The surface covered by this nanobody lay across helices and loops of an N-acetyltransferase domain-containing protein from Aliiglaciecola. It mixed aromatic and aliphatic side chains with charged and polar ones.

Target sequence: MSCTGTLVAQTERLNIRKVTTAEAFFILELVNDPDWIRHIGDRDIHNQADARRFIEDGPFVSYQKNGFGLYVFCDNRKNRPMGVCGMLQRTFLDAPDIGYAILPAYRRKGFTFEACQGVLQADCQRLGLKKVHAIISKENTQSINLIERLGFTFTKVIQHQQTDTLLYSFFK

Starting nanobody: EVKLVESGGGLVQPGGSLRLSCAASGSIFKFDYMGWYRQTPGKQRDLVADIYDGGSTNYGDSVKGRFTISRDNTKNTVYLQMNSLKPEDTAVYYCYGDFPMGGNYWGQGTQVTVSS

A model of the two together, with the target as the first chain:
Amino acid sequence: MSCTGTLVAQTERLNIRKVTTAEAFFILELVNDPDWIRHIGDRDIHNQADARRFIEDGPFVSYQKNGFGLYVFCDNRKNRPMGVCGMLQRTFLDAPDIGYAILPAYRRKGFTFEACQGVLQADCQRLGLKKVHAIISKENTQSINLIERLGFTFTKVIQHQQTDTLLYSFFK
Amino acid sequence: EVKLVESGGGLVQPGGSLRLSCAASGSIFKFDYMGWYRQTPGKQRDLVADIYDGGSTNYGDSVKGRFTISRDNTKNTVYLQMNSLKPEDTAVYYCYGDFPMGGNYWGQGTQVTVSS
Repeated sequence: MSCTGTLVAQTERLNIRKVTTAEAFFILELVNDPDWIRHIGDRDIHNQADARRFIEDGPFVSYQKNGFGLYVFCDNRKNRPMGVCGMLQRTFLDAPDIGYAILPAYRRKGFTFEACQGVLQADCQRLGLKKVHAIISKENTQSINLIERLGFTFTKVIQHQQTDTLLYSFFK
Repeated sequence: EVKLVESGGGLVQPGGSLRLSCAASGSIFKFDYMGWYRQTPGKQRDLVADIYDGGSTNYGDSVKGRFTISRDNTKNTVYLQMNSLKPEDTAVYYCYGDFPMGGNYWGQGTQVTVSS
């Protein structure tokens, strides 16, 4: 399945594009991955029709309302979807926060770091953002290491979904 | 098309009660986060109360002990029970919801007026 949405950024190995409903099967696989369910939650997405509605109600709305959102990143040779990365607007934060997820087959190859770096560069410049957050559970050591490598610094602990959650910030 | 529709606002005497409701139409998925915000003319929207999918709640300092937020995930609906209302609670009350992967939604607002 190929990524077909509007290009947001390119990196050495990745094309980063707006999600479209053509990625419904990929989204179905990603949101039902055990790590997604453990860290993000079960969204009751059971088939491609559900996944299409999830895309329409989430990313599409975010693109229209905020001018940014979660994007799909794909290898630049075969244009295969690998994961998502992008910014989210939350009412309890004073700046967008970055989020990401990647299919198991593509983990530990530097793709998530590369995608996040590309999104930060492109969207911070395009939107004139001076600050971006990341919210991470303290148990998620891999994400903490990733965000620190991206140049985020710890700011404080916040309460999110009944748990102490780390707030990191990136300043442009 | 997901829309948030508030109801239950109106005019009430000091010391009275109102129950606000906010229903999500057009969505088959539950929101991660829902909340109530209020705004008086010339001011920013302030958090009144919010509730997470797992039931965790937060309240603004001025409403603690008087207001209770709850949600019905089967109907994708959030409620605000407002007791012991005061004139300073007069405001437009807005429903808010965060959808997974970055969809976020505001309702159109419902007026609450506390006056004798």

All structures and binding changes described here came from a prediction model and its scoring of the interface, with nothing measured at the bench. Residues are numbered sequentially along each chain, without an antibody numbering scheme, and every substitution was made in the binder.

The first step combined M101E and G102N in CDR3. M101 lay against target W36, F54 and L70, while G102 only grazed target G58, S62, N66 and L88. Predicted binding was much weaker, and the variant could not be placed reliably. A carboxylate probably suited the hydrophobic patch poorly, although the asparagine may also have interfered.

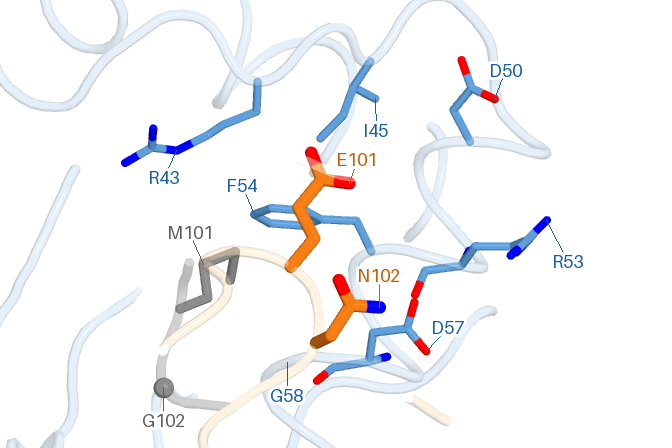
M101E and G102N, overlaid on the earlier pose near target R43, F54 and G58, with old side chains gray, new ones orange and target residues blue. The close-ups each come from a single predicted structure, whose polar contacts are dashed; the discussion ignores those that don't recur across predictions.

Again from the starting design, the next step made D32Y in CDR1, Y52F and G54D in CDR2, and M101W. D32 formed a salt bridge with target R43, Y52 rested on target H160 and Q161, G54 brushed target Q162, and M101 occupied its hydrophobic patch. The variant was far superior by the score and became the best design so far. Y32 hydrogen-bonded to target R90, F52 added target F92 to its contacts, and D54 made hydrogen bonds with target Q162. W101 lay against target R43, F54 and G58 and bonded to the backbone of F54. An indole offers both a broad face and a hydrogen-bond donor, which plausibly helped, but credit belonged to the four substitutions together.

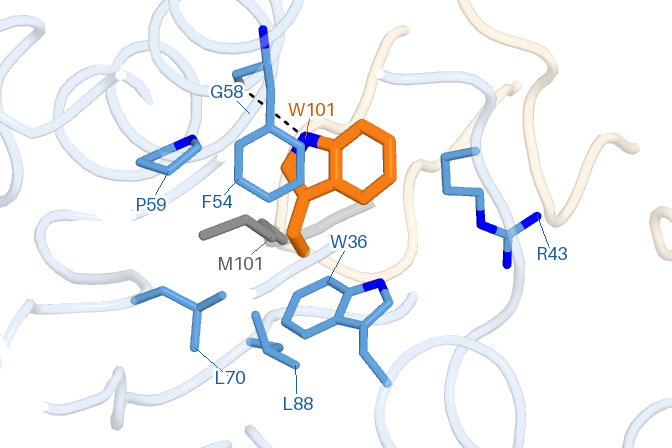
M101W among target W36, R43, F54 and G58.

Y32M, P100L and N104Q followed. Y32 bonded to target R90, and in CDR3, P100 touched target I40 and R43 while N104 made a backbone hydrogen bond with target K65. Predicted binding fell sharply. M32 lay against target R43 instead, L100 met target W36 and I40, and Q104 kept its link to K65. Losing the tyrosine's bond and the proline's rigidity may have outweighed the new packing.

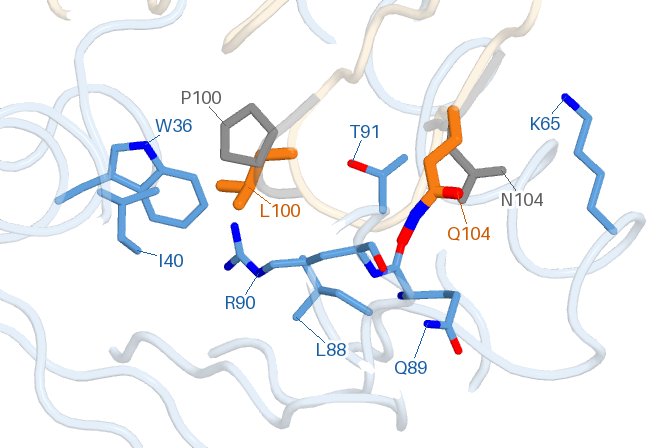
P100L and N104Q with target W36, I40, K65 and Q89.

The fourth step made Y32R, D53F, Y96H and G102N. Besides Y32 and G102, it replaced D53 of CDR2, which paired with target R43 and hydrogen-bonded to target Q161, and Y96 of CDR3, which rested on target T91. The result was far inferior by the score, with no dependable pose. Removing an acid and adding an arginine probably sat badly with a surface carrying R43 and R90.

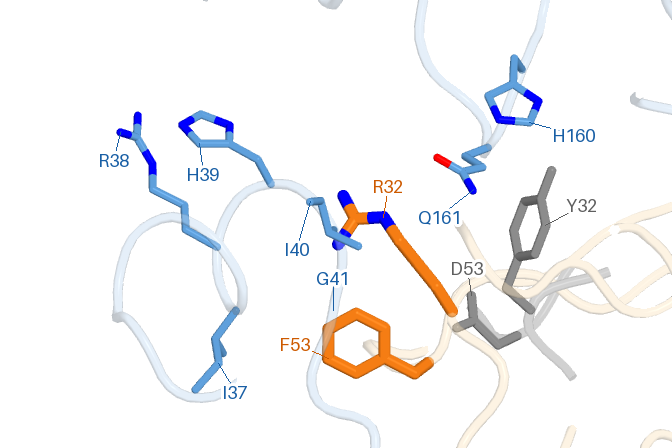
Y32R and D53F near target I40, H160 and Q161.

Next came I28D, D53E, S56H and P100I. I28 of CDR1 touched target D50 and R53, S56 of CDR2 touched target Q161 and Q162, and D53 and P100 both contacted target R43. Predicted binding was weaker. D28 formed a salt bridge with target R53, E53 kept the one with R43, and H56 met target H160 and Q161. However, I100 touched only target I40, and binder G26 lost its backbone bond to target R53. The extra ion pair apparently did not offset the other changes.

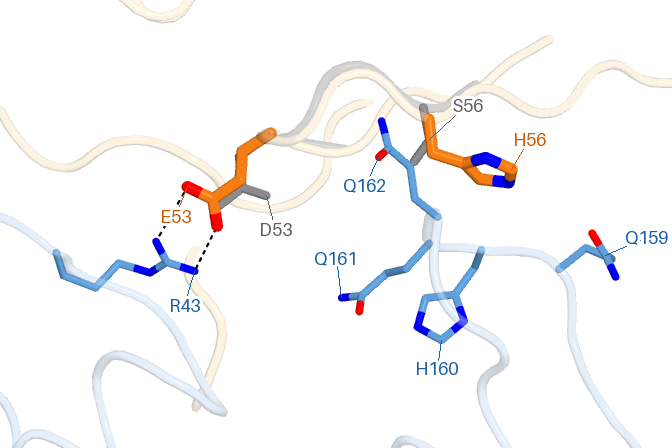
S56H and D53E beside target R43, H160, Q161 and Q162.

D53V, D54F and P100L replaced the aspartates bonded to target R43, Q161 and Q162, along with the proline on target I40. This variant was inferior by the score. The valine scarcely reached I40, while the phenylalanine and leucine both settled against it. Hydrophobic contact there seemed a poor exchange for CDR2's polar bonds.

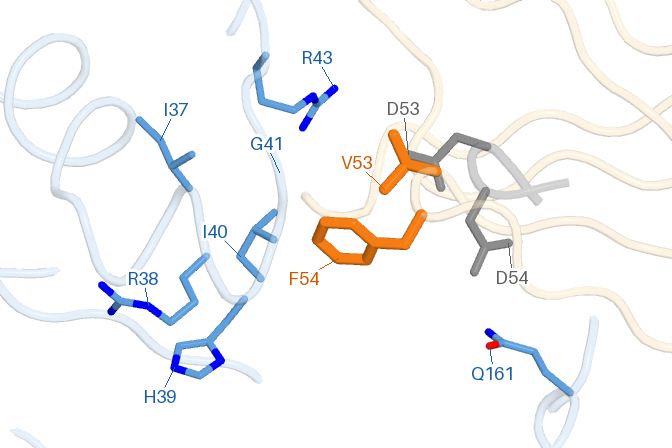
D54F and D53V near target I40, G41, R43 and Q161.

Y32W, P100M and G102H enlarged the tyrosine bonded to target R90, the proline on target I40 and R43, and the glycine beside target G58 and L88. Predicted binding was much weaker. W32 lay on target R90 and F92 without the hydrogen bond, M100 kept I40, and H102 reached target R43 and F54. Framework Y37 lost its bond to target T91, so the added bulk may have shifted the binder.

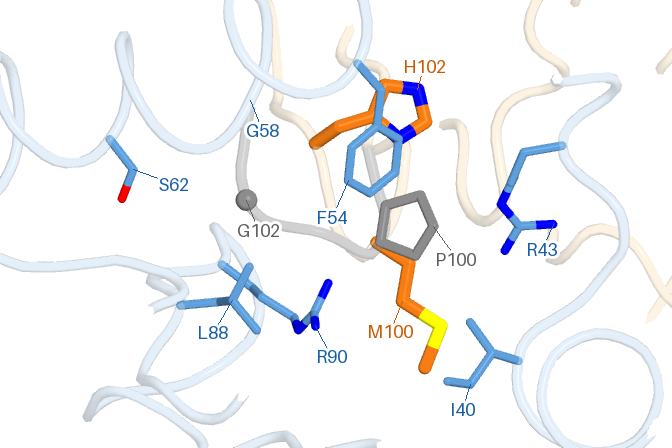
G102H and P100M among target I40, R43, F54, G58 and R90.

The eighth step paired F29Y with N104T. F29 of CDR1 nestled against target I45, R53 and F54, and N104 had its backbone bond with target K65. By the score, the pair was far inferior. Y29 bonded to the backbone of target F54 but left I45 and R53. T104 kept the K65 bond and touched target T91, from which binder Y37 withdrew. Accommodating the hydroxyl may have pulled the ring from its site.

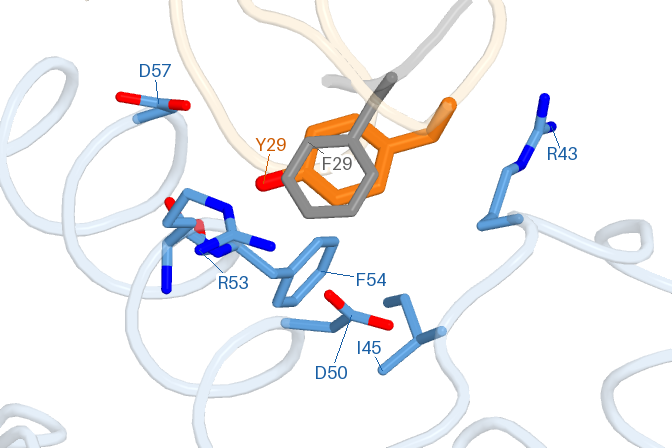
F29Y with target I45, R53 and F54.

F29S and Y33F altered the same phenylalanine and a CDR1 tyrosine lying on target T91 and F92. Predicted binding dropped steeply. S29 bonded to the backbone of target R43 but gave up the ring's packing, and both F33 and binder Y37 lost target T91. Serine was probably too small and polar to stand in for the ring.

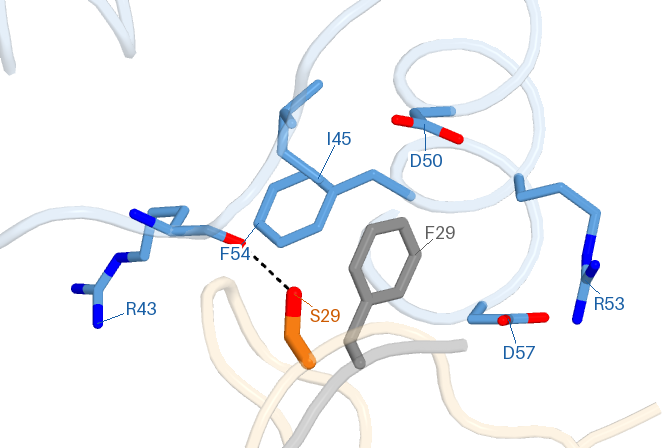
F29S with target R43, I45, R53 and F54.

In CDR2, F52V and D54L replaced the ring resting on target F92, H160 and Q161 and the aspartate bonded to target Q162. The variant was far inferior by the score and had no reliable placement. Less aromatic surface and the loss of a hydrogen-bonding side chain were both plausible causes.

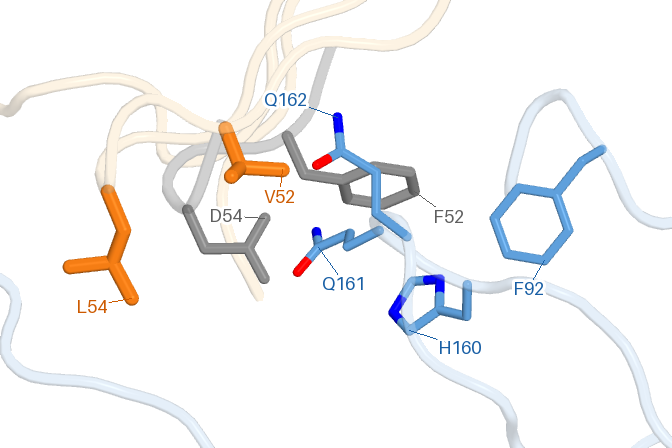
F52V and D54L beside target F92, H160, Q161 and Q162.

Y32S, W101F and Y105R changed three aromatics. Y32 bonded to target R90, W101 to the backbone of target F54, and Y105 of CDR3 to the backbone of target D57 while touching V61. Much weaker binding was predicted. S32 only grazed target R43, and F101 lay on target W36 and L70 without the indole's bond. R105 kept the tyrosine's contacts but brought a positive charge near target K65. Lost bonds and repulsion may both have contributed.

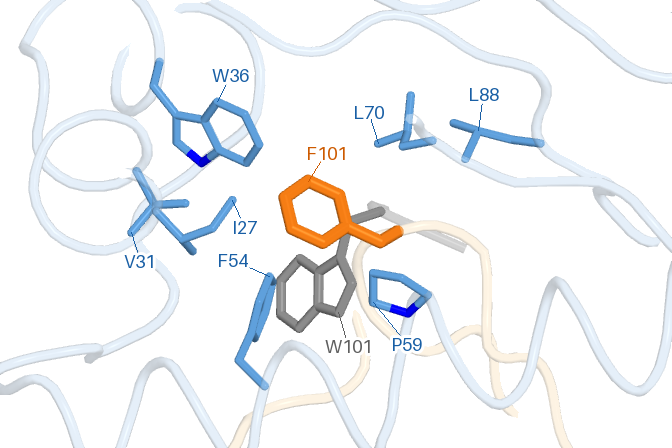
W101F among target W36, F54 and L70.

S56G and F99L trimmed the serine on target Q161 and Q162 and a CDR3 phenylalanine on target D57. The variant was superior by the score and became the best design so far. G56 made little contact, while L99 kept D57. Both L99 and P100 gained backbone bonds with target R90, and N104 bonded to target N66. The smaller residues may have let the loops settle more favorably.

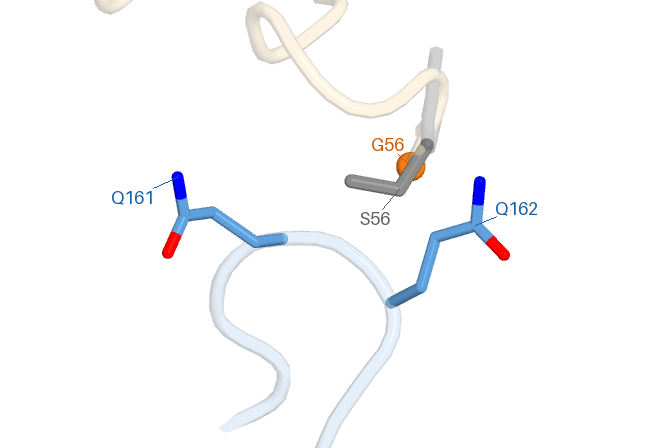
S56G beside target Q161 and Q162.

On this new background came G26L, D54E and Y96F. G26 of CDR1 made a backbone bond with target R53, D54 held target Q161 and Q162, and Y96 rested on target T91. Predicted binding weakened. F96 retained its contact, but L26 and E54 barely reached their former partners. Glutamate's extra methylene may have spoiled the geometry at Q162 despite preserving the charge.

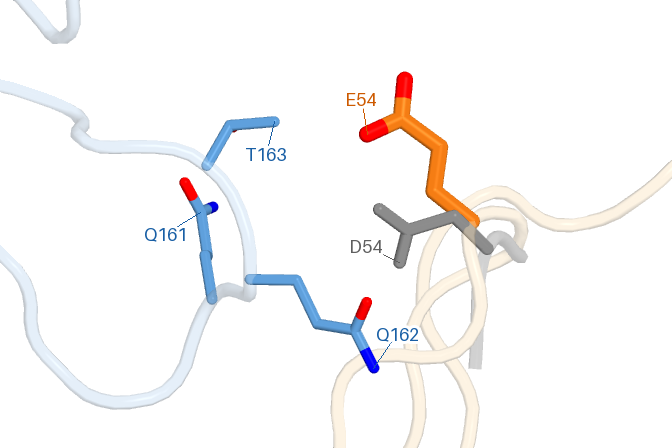
D54E near target Q161, Q162 and T163.

The following step made F29E, K30Q and G55Q. F29 lay on target I45, R53 and F54, K30 of CDR1 sat near the like-charged target R43, and G55 of CDR2 skirted target Q162. The score rated this design far inferior. E29 retained only target F54, and neither glutamine made much contact. Any relief of repulsion was probably outweighed by losing the ring.

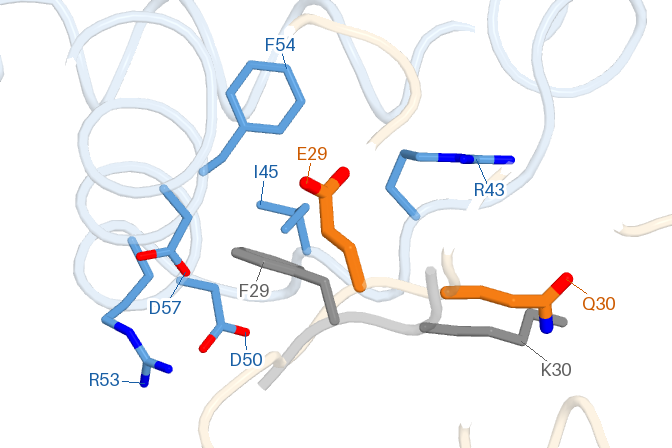
F29E and K30Q near target R43, I45, R53 and F54.

D54N, G103A and N104T came next. D54 held target Q161 and Q162, G103 of CDR3 made a backbone-to-backbone bond with target G58, and N104 bonded to target K65 and N66. Predicted binding was far weaker. N54 lost the Q162 bonds, A103 touched target G58 and V61 without the glycine's bond, and T104 lost N66. Modest chemical changes thus appeared to undo several precisely placed hydrogen bonds.

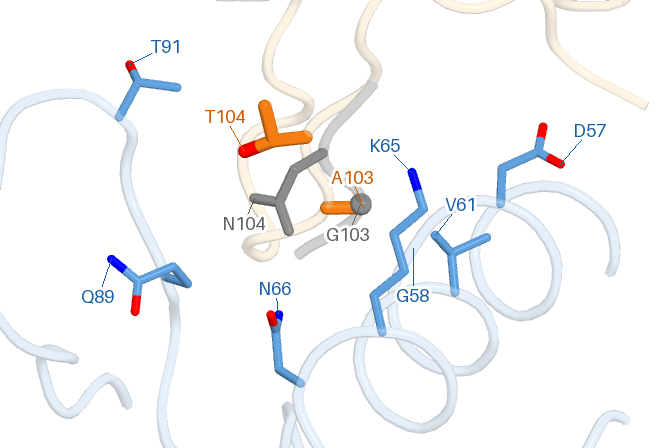
N104T and G103A with target G58, V61, K65, N66 and T91.

F52T, D53Y, P100Y and G103Q removed the ring on target F92, the acid paired with target R43, the proline on target I40 and the glycine against target G58. The variant proved far inferior by the score, and its pose was uncertain. Lost CDR2 contacts and crowding in CDR3 could each have been responsible.

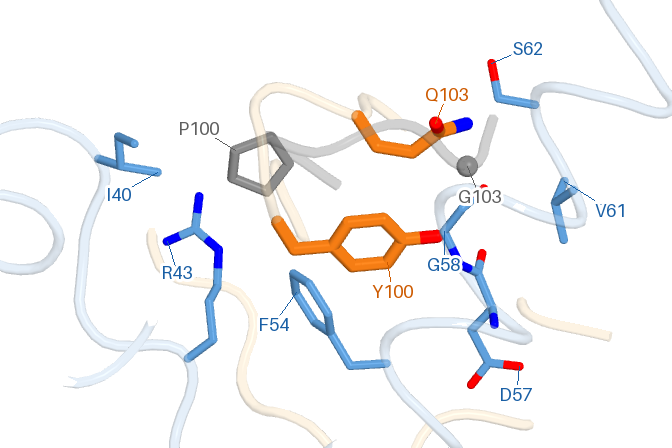
P100Y and G103Q near target I40, R43, F54 and G58.

K30R, D53E and D98E each preserved a charge. K30 sat near target R43, D53 bonded to target R43 and Q161, and D98 of CDR3 fell just short of good contact with target Q89 and R90. Predicted binding was stronger, and all three were kept. R30 made a backbone bond with R43 despite their like charges, E53 retained the salt bridge, and E98 packed against R90 and formed a salt bridge with it. Glutamate's longer reach at 98 was a plausible cause, though it was never tested alone.

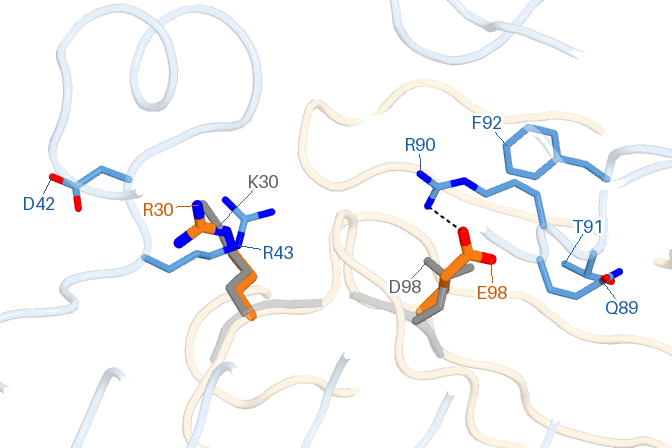
D98E and K30R with target R43, Q89 and R90.

That design was the best overall, far superior to the start by the score and with a confidently predicted interface. It carried K30R, D32Y, Y52F, D53E, G54D, S56G, D98E, F99L and M101W.

Final nanobody: EVKLVESGGGLVQPGGSLRLSCAASGSIFRFYYMGWYRQTPGKQRDLVADIFEDGGTNYGDSVKGRFTISRDNTKNTVYLQMNSLKPEDTAVYYCYGELPWGGNYWGQGTQVTVSS

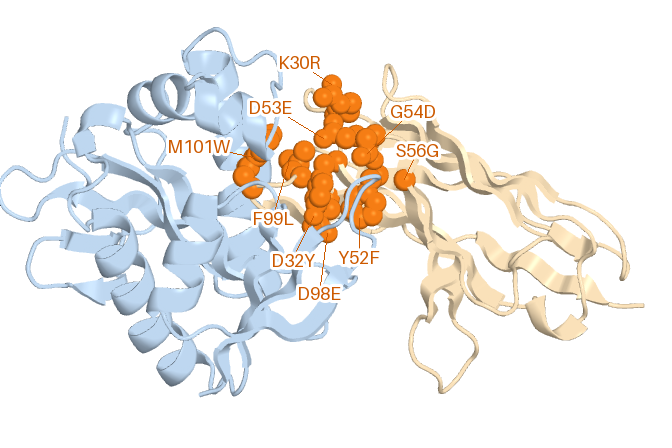
The final complex, with the target pale blue, the binder pale orange and side chains that differ from the start as orange spheres.

Because substitutions always came in groups, preferences at single positions remained inferences. The predictions favored aromatic cover for target F54, supplied by binder F29 and W101, with the tryptophan also bonding to its backbone. They favored acids at binder 53 and 98 opposite target R43 and R90, tyrosine at 32 to bond with R90, phenylalanine at 52 against target F92 and H160, and specifically aspartate at 54 for target Q162. Binder Y33, Y37 and Y96 gathered around target T91, and every variant seen to lose the hydrogen bond from Y37 to that residue scored lower. In CDR3, the predictions favored keeping P100, G102, G103 and N104. They argued against polar replacements for F29, charge at 101, bulk at the CDR3 glycines, hydrophobic residues in place of the CDR2 acids, and added positive charge facing target K65 or R90.